# Antibody Fv design against the ribosomal processing cysteine protease Prp

Target, Prp (possibly one domain of it): MKRSRSPKPARSPLLVLFQRQARDIVAFEVRGHAGFAPAGSDLVCAAVSALVLASAEGLKRHCAAHAVVLDSGERYQLTLPEGGGSAAQAVLKTMLTGLRAVGRAYPGYMRIRQARLLPTGSRERPKKRRSRAV

Starting Fv, with heavy (HC) and light (LC) chains each numbered sequentially: VH: QVQLQQSGAELVKPGASVKISCKASGVTSTSYIFNWVKQRPGKGLEWIGQIDLRKGRINYNGKFKGKATLTADKSSSTAYMQLSSLSSEDSAVYFCARNTTSNSRGPFEYWGQGTSVTVSS VL: DIQMTQTTSSLSASLGDRVTISCRASQDIFLLGNWYQQKPDGTVKLLIYYALKLQSGVPSRFSGSGSGTDYSLTISNLEQEDIATYFCQQTFTENSTFGGGTKLEIK

Modelled complex:
Amino acid sequence: MKRSRSPKPARSPLLVLFQRQARDIVAFEVRGHAGFAPAGSDLVCAAVSALVLASAEGLKRHCAAHAVVLDSGERYQLTLPEGGGSAAQAVLKTMLTGLRAVGRAYPGYMRIRQARLLPTGSRERPKKRRSRAV
Amino acid sequence: QVQLQQSGAELVKPGASVKISCKASGVTSTSYIFNWVKQRPGKGLEWIGQIDLRKGRINYNGKFKGKATLTADKSSSTAYMQLSSLSSEDSAVYFCARNTTSNSRGPFEYWGQGTSVTVSS
Amino acid sequence: DIQMTQTTSSLSASLGDRVTISCRASQDIFLLGNWYQQKPDGTVKLLIYYALKLQSGVPSRFSGSGSGTDYSLTISNLEQEDIATYFCQQTFTENSTFGGGTKLEIK
Repeated sequence: MKRSRSPKPARSPLLVLFQRQARDIVAFEVRGHAGFAPAGSDLVCAAVSALVLASAEGLKRHCAAHAVVLDSGERYQLTLPEGGGSAAQAVLKTMLTGLRAVGRAYPGYMRIRQARLLPTGSRERPKKRRSRAV
Repeated sequence: QVQLQQSGAELVKPGASVKISCKASGVTSTSYIFNWVKQRPGKGLEWIGQIDLRKGRINYNGKFKGKATLTADKSSSTAYMQLSSLSSEDSAVYFCARNTTSNSRGPFEYWGQGTSVTVSS
Repeated sequence: DIQMTQTTSSLSASLGDRVTISCRASQDIFLLGNWYQQKPDGTVKLLIYYALKLQSGVPSRFSGSGSGTDYSLTISNLEQEDIATYFCQQTFTENSTFGGGTKLEIK
């Protein structure tokens, strides 16, 4: 059985944005619709939703990661203001791997971008610390 | 209830230095991150930098590198900011503000009363 | 650096009104936006954090909304004590930035 494309070619693909700090994922956003099929039958949107929601639960239940989440139906955002450690990164990087697989299976229905969150140029003292002098 | 008490107003000459203190008091033991904020008359708020007393980390707004120096005394829960080579552009109210967690991206939950610095010839 | 823009610098409203103050970030701040009130005497207090969460001790007539680059603070049933300047802030990057402020006055 062949999959049919959406009859709405002017629609944007599902957009996924990951925010990185060094190698870590610190936030992501999913917005829009894939337009693969009508709502309720869109396999691309369903696959993305399953990956996103399972990952969010995994962060909460298995990583003790404090996430700030918005789910408006049109947009899903998740941010880890404190990070979540190596377990949270494993969950998030697995989600990214899964999303890439969906994107390969359904070309043109999803676009994944990554951006890096750079430090402001502030100094950091990672070496031996003396008492803070006046 | 956490309170932040800042040192009093300063009137200083151009080229001088000034050191402002911010002492935290109250019932919490989680008071680790102090932020400093500048407000010039009729202007908005500018973040200067933060110091994490637990981790020893200091982050500066690049605009204030070389101008501001942040230090702290963990035993007295006091943060300090020194402003050097003062000019009229440094005339402002300076606030300290504190996160109650180790979260460097956290909100500024508690604010000091502000310290007015006036640079005049 | 992320610019935070409050296009409205001042705003007048009547007691009991619903007031909305807008803030736009120059890029996505992933819900790491906060709102502060500065009273005329200069005192500053946190109202809303992480875009949506009401700080303890703040009246429930205050609420935050938004996502992505667009954020808002809403004051329902405006009261005399709400005369203040309101600032948005992003803490998504380590170089935190504030909006220019919106001064709220009662007609």

All structures and binding outcomes here were computed, not measured.

## Trial 1: HC R57L, HC R105I and LC Y50T

These mutations were predicted to diminish binding greatly relative to the starting design, which remained the reference. HC R105 in CDR-H3 had hydrogen-bonded to target Q21, and LC Y50 in CDR-L2 had rested against target V68 and P81. HC R57 in CDR-H2 had no consistent contact. Isoleucine cannot make that side-chain bond and threonine covers less surface than tyrosine, but the variant could not be placed reliably, and the mutations' effects were inseparable.

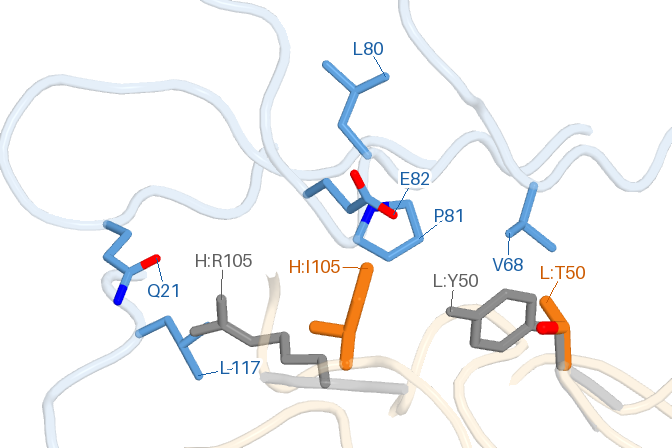
HC R105I and LC Y50T overlaid on the earlier pose near target Q21, V68 and P81, with old side chains gray, new ones orange and target residues blue. Dashes in these pictures mark polar contacts in a single prediction; some don't hold up in repeat predictions, and the text doesn't count them.

## Trial 2: LC L52I

Predicted binding was essentially unchanged by LC L52I. Although the pose shifted, neither isomer held a contact from this CDR-L2 position, which probably explains the tolerance. The mutation was not kept.

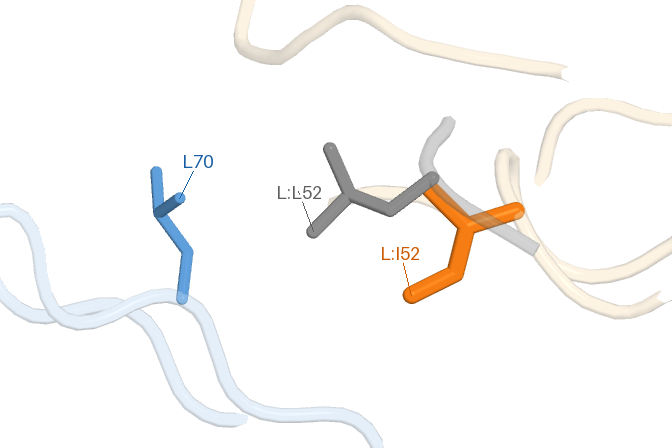
LC L52I beside target L70.

## Trial 3: HC N59E, LC L32G and LC Y50F

The predicted effect of this combination was negative, and it was dropped. HC N59 in CDR-H2 had only grazed target S122, while LC L32 in CDR-L1 had packed against target T79 and P81, beside LC Y50. Glycine removes that packing side chain, a plausible cost, but the variant's pose was uncertain and no single mutation could be blamed.

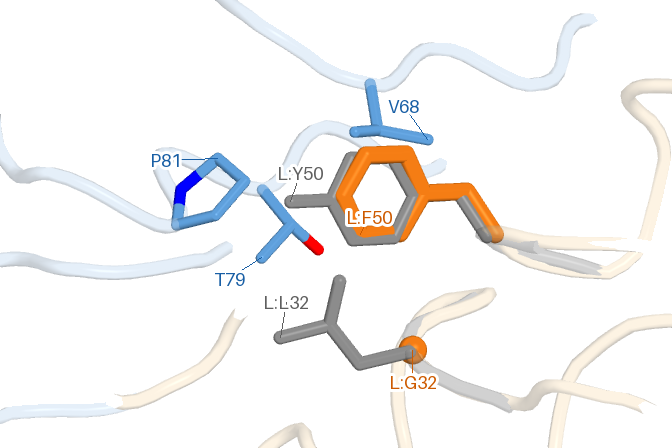
LC Y50F and LC L32G overlaid on the earlier pose, with target V68, T79 and P81.

## Trial 4: LC D28P

LC D28P was predicted to diminish binding and was discarded. This CDR-L1 aspartate had hydrogen-bonded to target Q77 while lying near the like charge of target E29. Proline removes the repulsion, but also gives up the polar side chain and constrains the backbone. Those costs may have dominated, though no dependable pose emerged to show it.

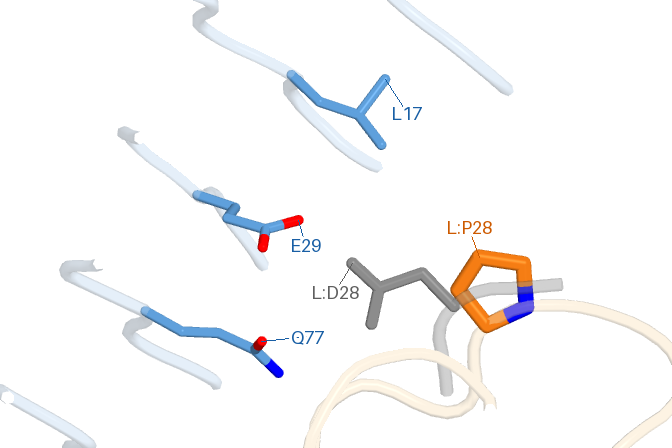
LC D28P near target L17, E29 and Q77.

## Trial 5: LC D28N and LC Y50P

Together these had a strongly negative predicted effect, so the reference stood. Asparagine could in principle keep the bond to target Q77 without repelling E29, whereas proline removes the aromatic ring from target V68 and P81. The binding mode was unresolved, and the merit of LC D28N alone remained unknown.

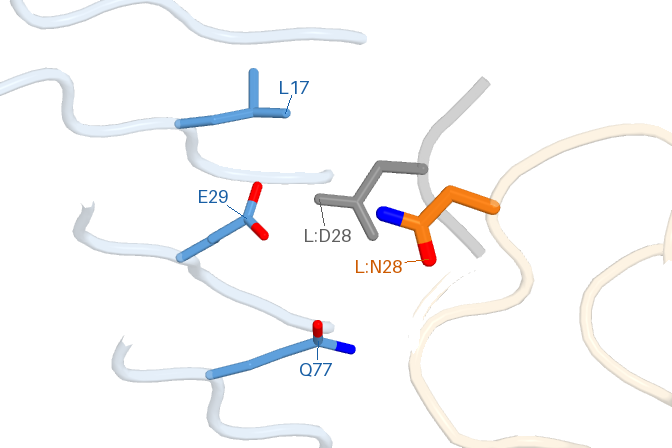
LC D28N near target L17, E29 and Q77.

## Trial 6: LC N95P

The predicted effect of LC N95P was about neutral, and it was not adopted. The CDR-L3 asparagine had packed against target T120, but proline made no lasting contact. The pose shifted, and LC F30 lost touch with target E29. Neither contact appeared essential.

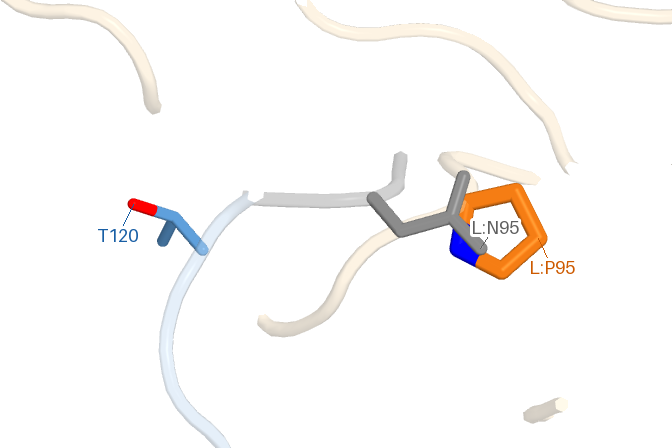
LC N95P beside target T120.

## Trial 7: HC R105S

On its own, HC R105S was predicted to diminish binding sharply and was rejected. Serine is probably too short to replace the arginine's hydrogen bond to target Q21, although the variant gave no trustworthy pose. With trial 1, this suggested that the position needs a long, polar side chain.

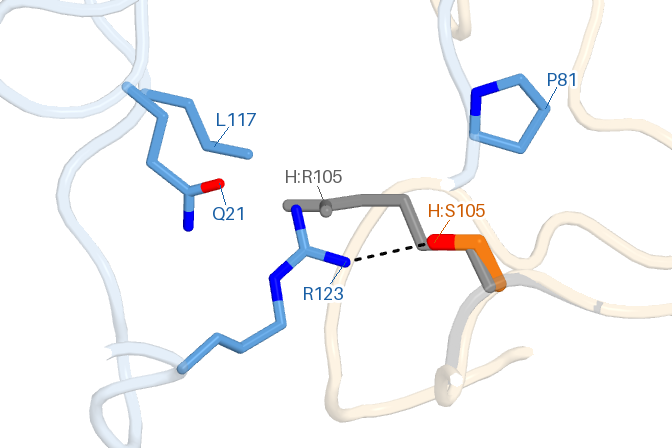
HC R105S with target Q21, P81, L117 and R123.

## Trial 8: LC F92M

LC F92M left predicted binding about level and was not carried forward. The CDR-L3 phenylalanine had lain against target Q19 and L117, and methionine retained only L117. As the pose moved, HC T101 met target E82 and LC F30 left target E29. A flexible hydrophobic side chain seemed an adequate substitute for the ring.

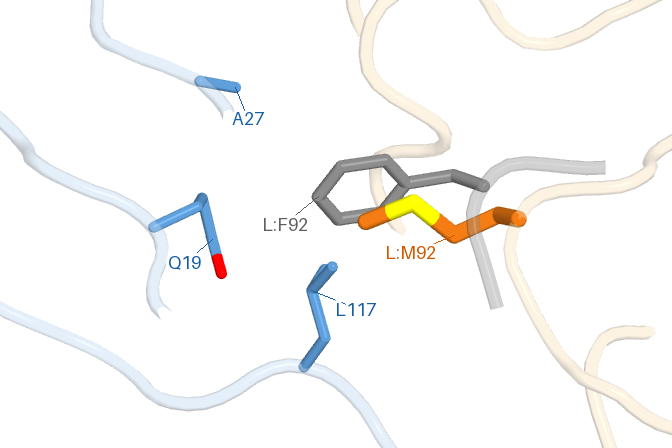
LC F92M with target Q19, A27 and L117.

## Trial 9: LC Y50F

Tested alone, LC Y50F had a negative predicted effect and was set aside. Phenylalanine keeps the ring that had covered target V68 and P81, and the lost hydroxyl had no identified hydrogen bond to the target. The contacts did not explain the result, and the variant's placement was unreliable.

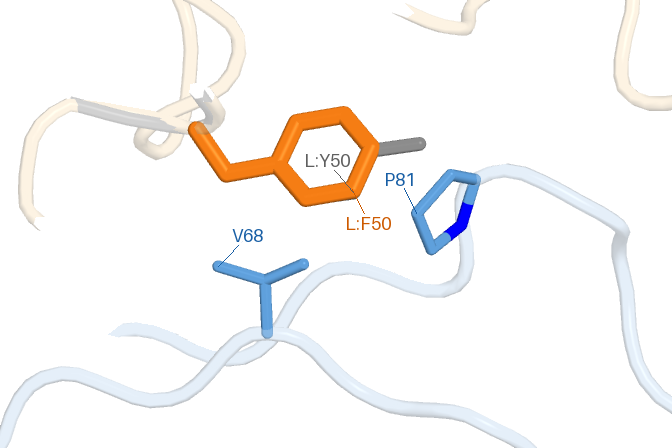
LC Y50F overlaid on the earlier pose, with target V68 and P81.

## Trial 10: LC L32F

A large drop in binding was predicted for LC L32F, leaving the reference unchanged. Leucine had fitted against target T79 and P81, where a rigid ring may be too bulky, though no credible pose confirmed this. Since the glycine variant had also fared poorly, albeit with other mutations, a medium-sized side chain seemed to suit the site.

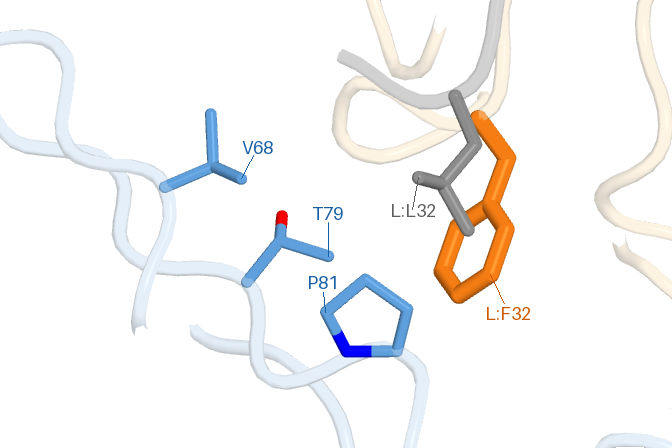
LC L32F with target V68, T79 and P81.

## Trial 11: HC S102K

HC S102K was predicted to boost binding and became the reference. Neither serine nor lysine made a persistent target contact from this CDR-H3 position. However, the pose shifted and the neighbors engaged: HC T101 packed against target E82, HC N103 hydrogen-bonded to the E82 backbone, and HC R105 reached target P81. The benefit was probably indirect, through the loop's placement.

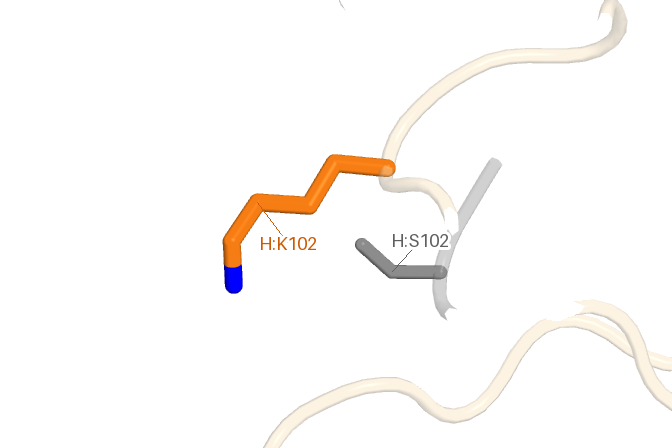
HC S102K, with no target residue close enough to be drawn.

## Trial 12: LC F30W

The predicted effect of LC F30W was positive, making this the new reference. In the preceding model, the CDR-L1 phenylalanine had packed against target Q19, A27, E29 and Q77, with a backbone hydrogen bond to T79. Tryptophan kept these and also reached L17 and F28, while LC Y50 gained contact with target H66. The larger ring probably covered this face of the target's strands more fully.

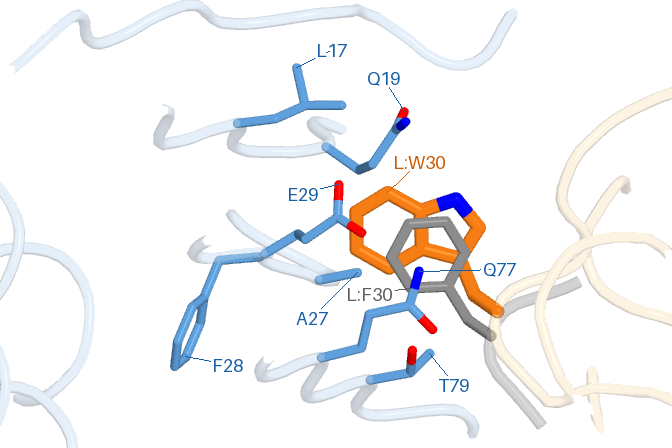
LC F30W with target L17, Q19, A27, F28, E29, Q77 and T79.

## Trial 13: HC R57E, HC T101A and HC N103R

This set was predicted to boost binding and was carried forward. In CDR-H3, HC R103 kept the asparagine's packing against target E82 and added a salt bridge to it. HC A101 touched E82 as threonine had, and HC position 57 had no stable contact before or after. The new charge pair was a plausible cause, but no mutation was tested separately.

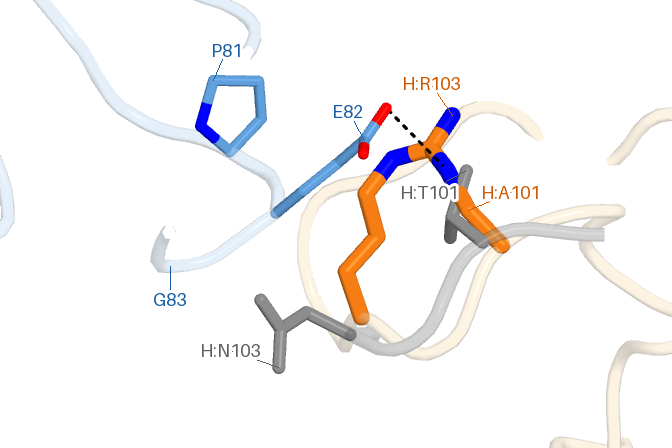
HC N103R and HC T101A with target P81, E82 and G83.

## Trial 14: HC K55E and HC I58T

These CDR-H2 mutations had a positive predicted effect, and the variant replaced the reference. HC K55 had only brushed the like-charged target R125, whereas glutamate formed a salt bridge with it. HC I58 had hydrogen-bonded to target S122 through a backbone group; HC T58 instead paired backbone to backbone with target E124. HC E57 also settled against target R125, and HC N59 and LC E94 gained hydrogen bonds to target T120. Better charge matching with this arginine-rich loop may have helped, although the two mutations' contributions could not be separated.

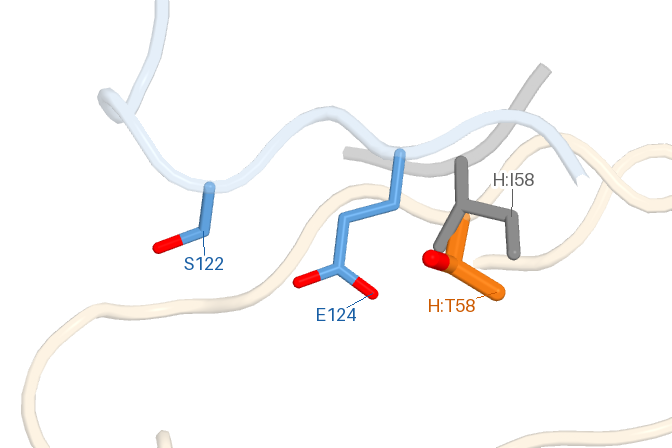
HC I58T with target S122 and E124.

## Trial 15: HC S104K, LC E94L and LC N95P

These changes were predicted to diminish binding substantially and were not retained. LC E94 in CDR-L3 had hydrogen-bonded to target Q21 and the T120 backbone, packed against P119 and formed a salt bridge with R123. Leucine merely skimmed target L118 and T120. CDR-H2 also lost its salt bridge to R123 and its hydrogen bonds to E124 and T120.

The gains were modest: LC P95 packed against target T120, which asparagine had only grazed, HC K104 edged up to target P81 where serine had no regular contact, and HC R103 regained its salt bridge to target E82. Since LC N95P had been neutral in an earlier background, losing the glutamate was the likeliest cause, though it was not isolated.

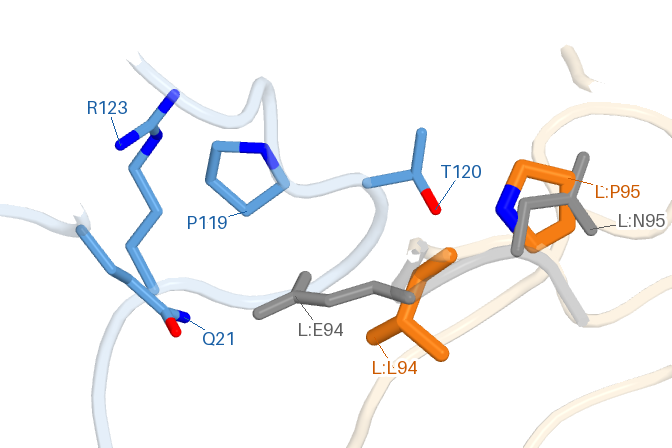
LC E94L and LC N95P with target Q21, P119, T120 and R123.

## The resulting design

The best design came from trial 14 and carried HC K55E, R57E, I58T, T101A, S102K and N103R, plus LC F30W. Its modelled interface was confident, and it was predicted to bind far better than the starting Fv.

Its sequence: VH: QVQLQQSGAELVKPGASVKISCKASGVTSTSYIFNWVKQRPGKGLEWIGQIDLREGETNYNGKFKGKATLTADKSSSTAYMQLSSLSSEDSAVYFCARNTAKRSRGPFEYWGQGTSVTVSS VL: DIQMTQTTSSLSASLGDRVTISCRASQDIWLLGNWYQQKPDGTVKLLIYYALKLQSGVPSRFSGSGSGTDYSLTISNLEQEDIATYFCQQTFTENSTFGGGTKLEIK

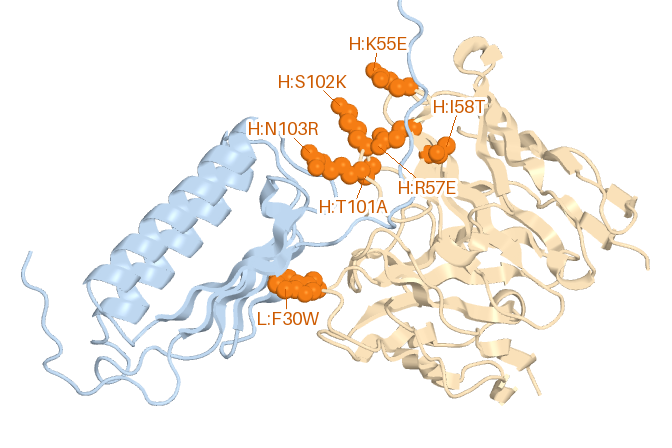
The whole final complex, with the target pale blue, the binder pale orange and side chains that differ from the start as orange spheres.

## What Prp wants from a binder

On the target's strands, the predictions favored a large aromatic at LC 30, with tryptophan spanning target L17, Q19 and A27 to E29. Around target V68, T79 and P81, they favored leucine at LC 32 and tyrosine at LC 50. Aspartate at LC 28 paired with target R75 and Q77 in the final model despite nearby E29, and LC 92 accepted phenylalanine or methionine against target L117.

Elsewhere, the favored designs matched charge and hydrogen bonds. Arginine at HC 105 reached target Q21, and a basic CDR-H3 faced target E82, although the HC R103 salt bridge came and went between models. Glutamates at HC 55, HC 57 and LC 94 met target R123 and R125.

The predictions argued against shortening HC R105, enlarging LC L32, placing proline at LC 28 or replacing LC Y50, even with phenylalanine. Less directly, they also disfavored a hydrophobic replacement for LC E94.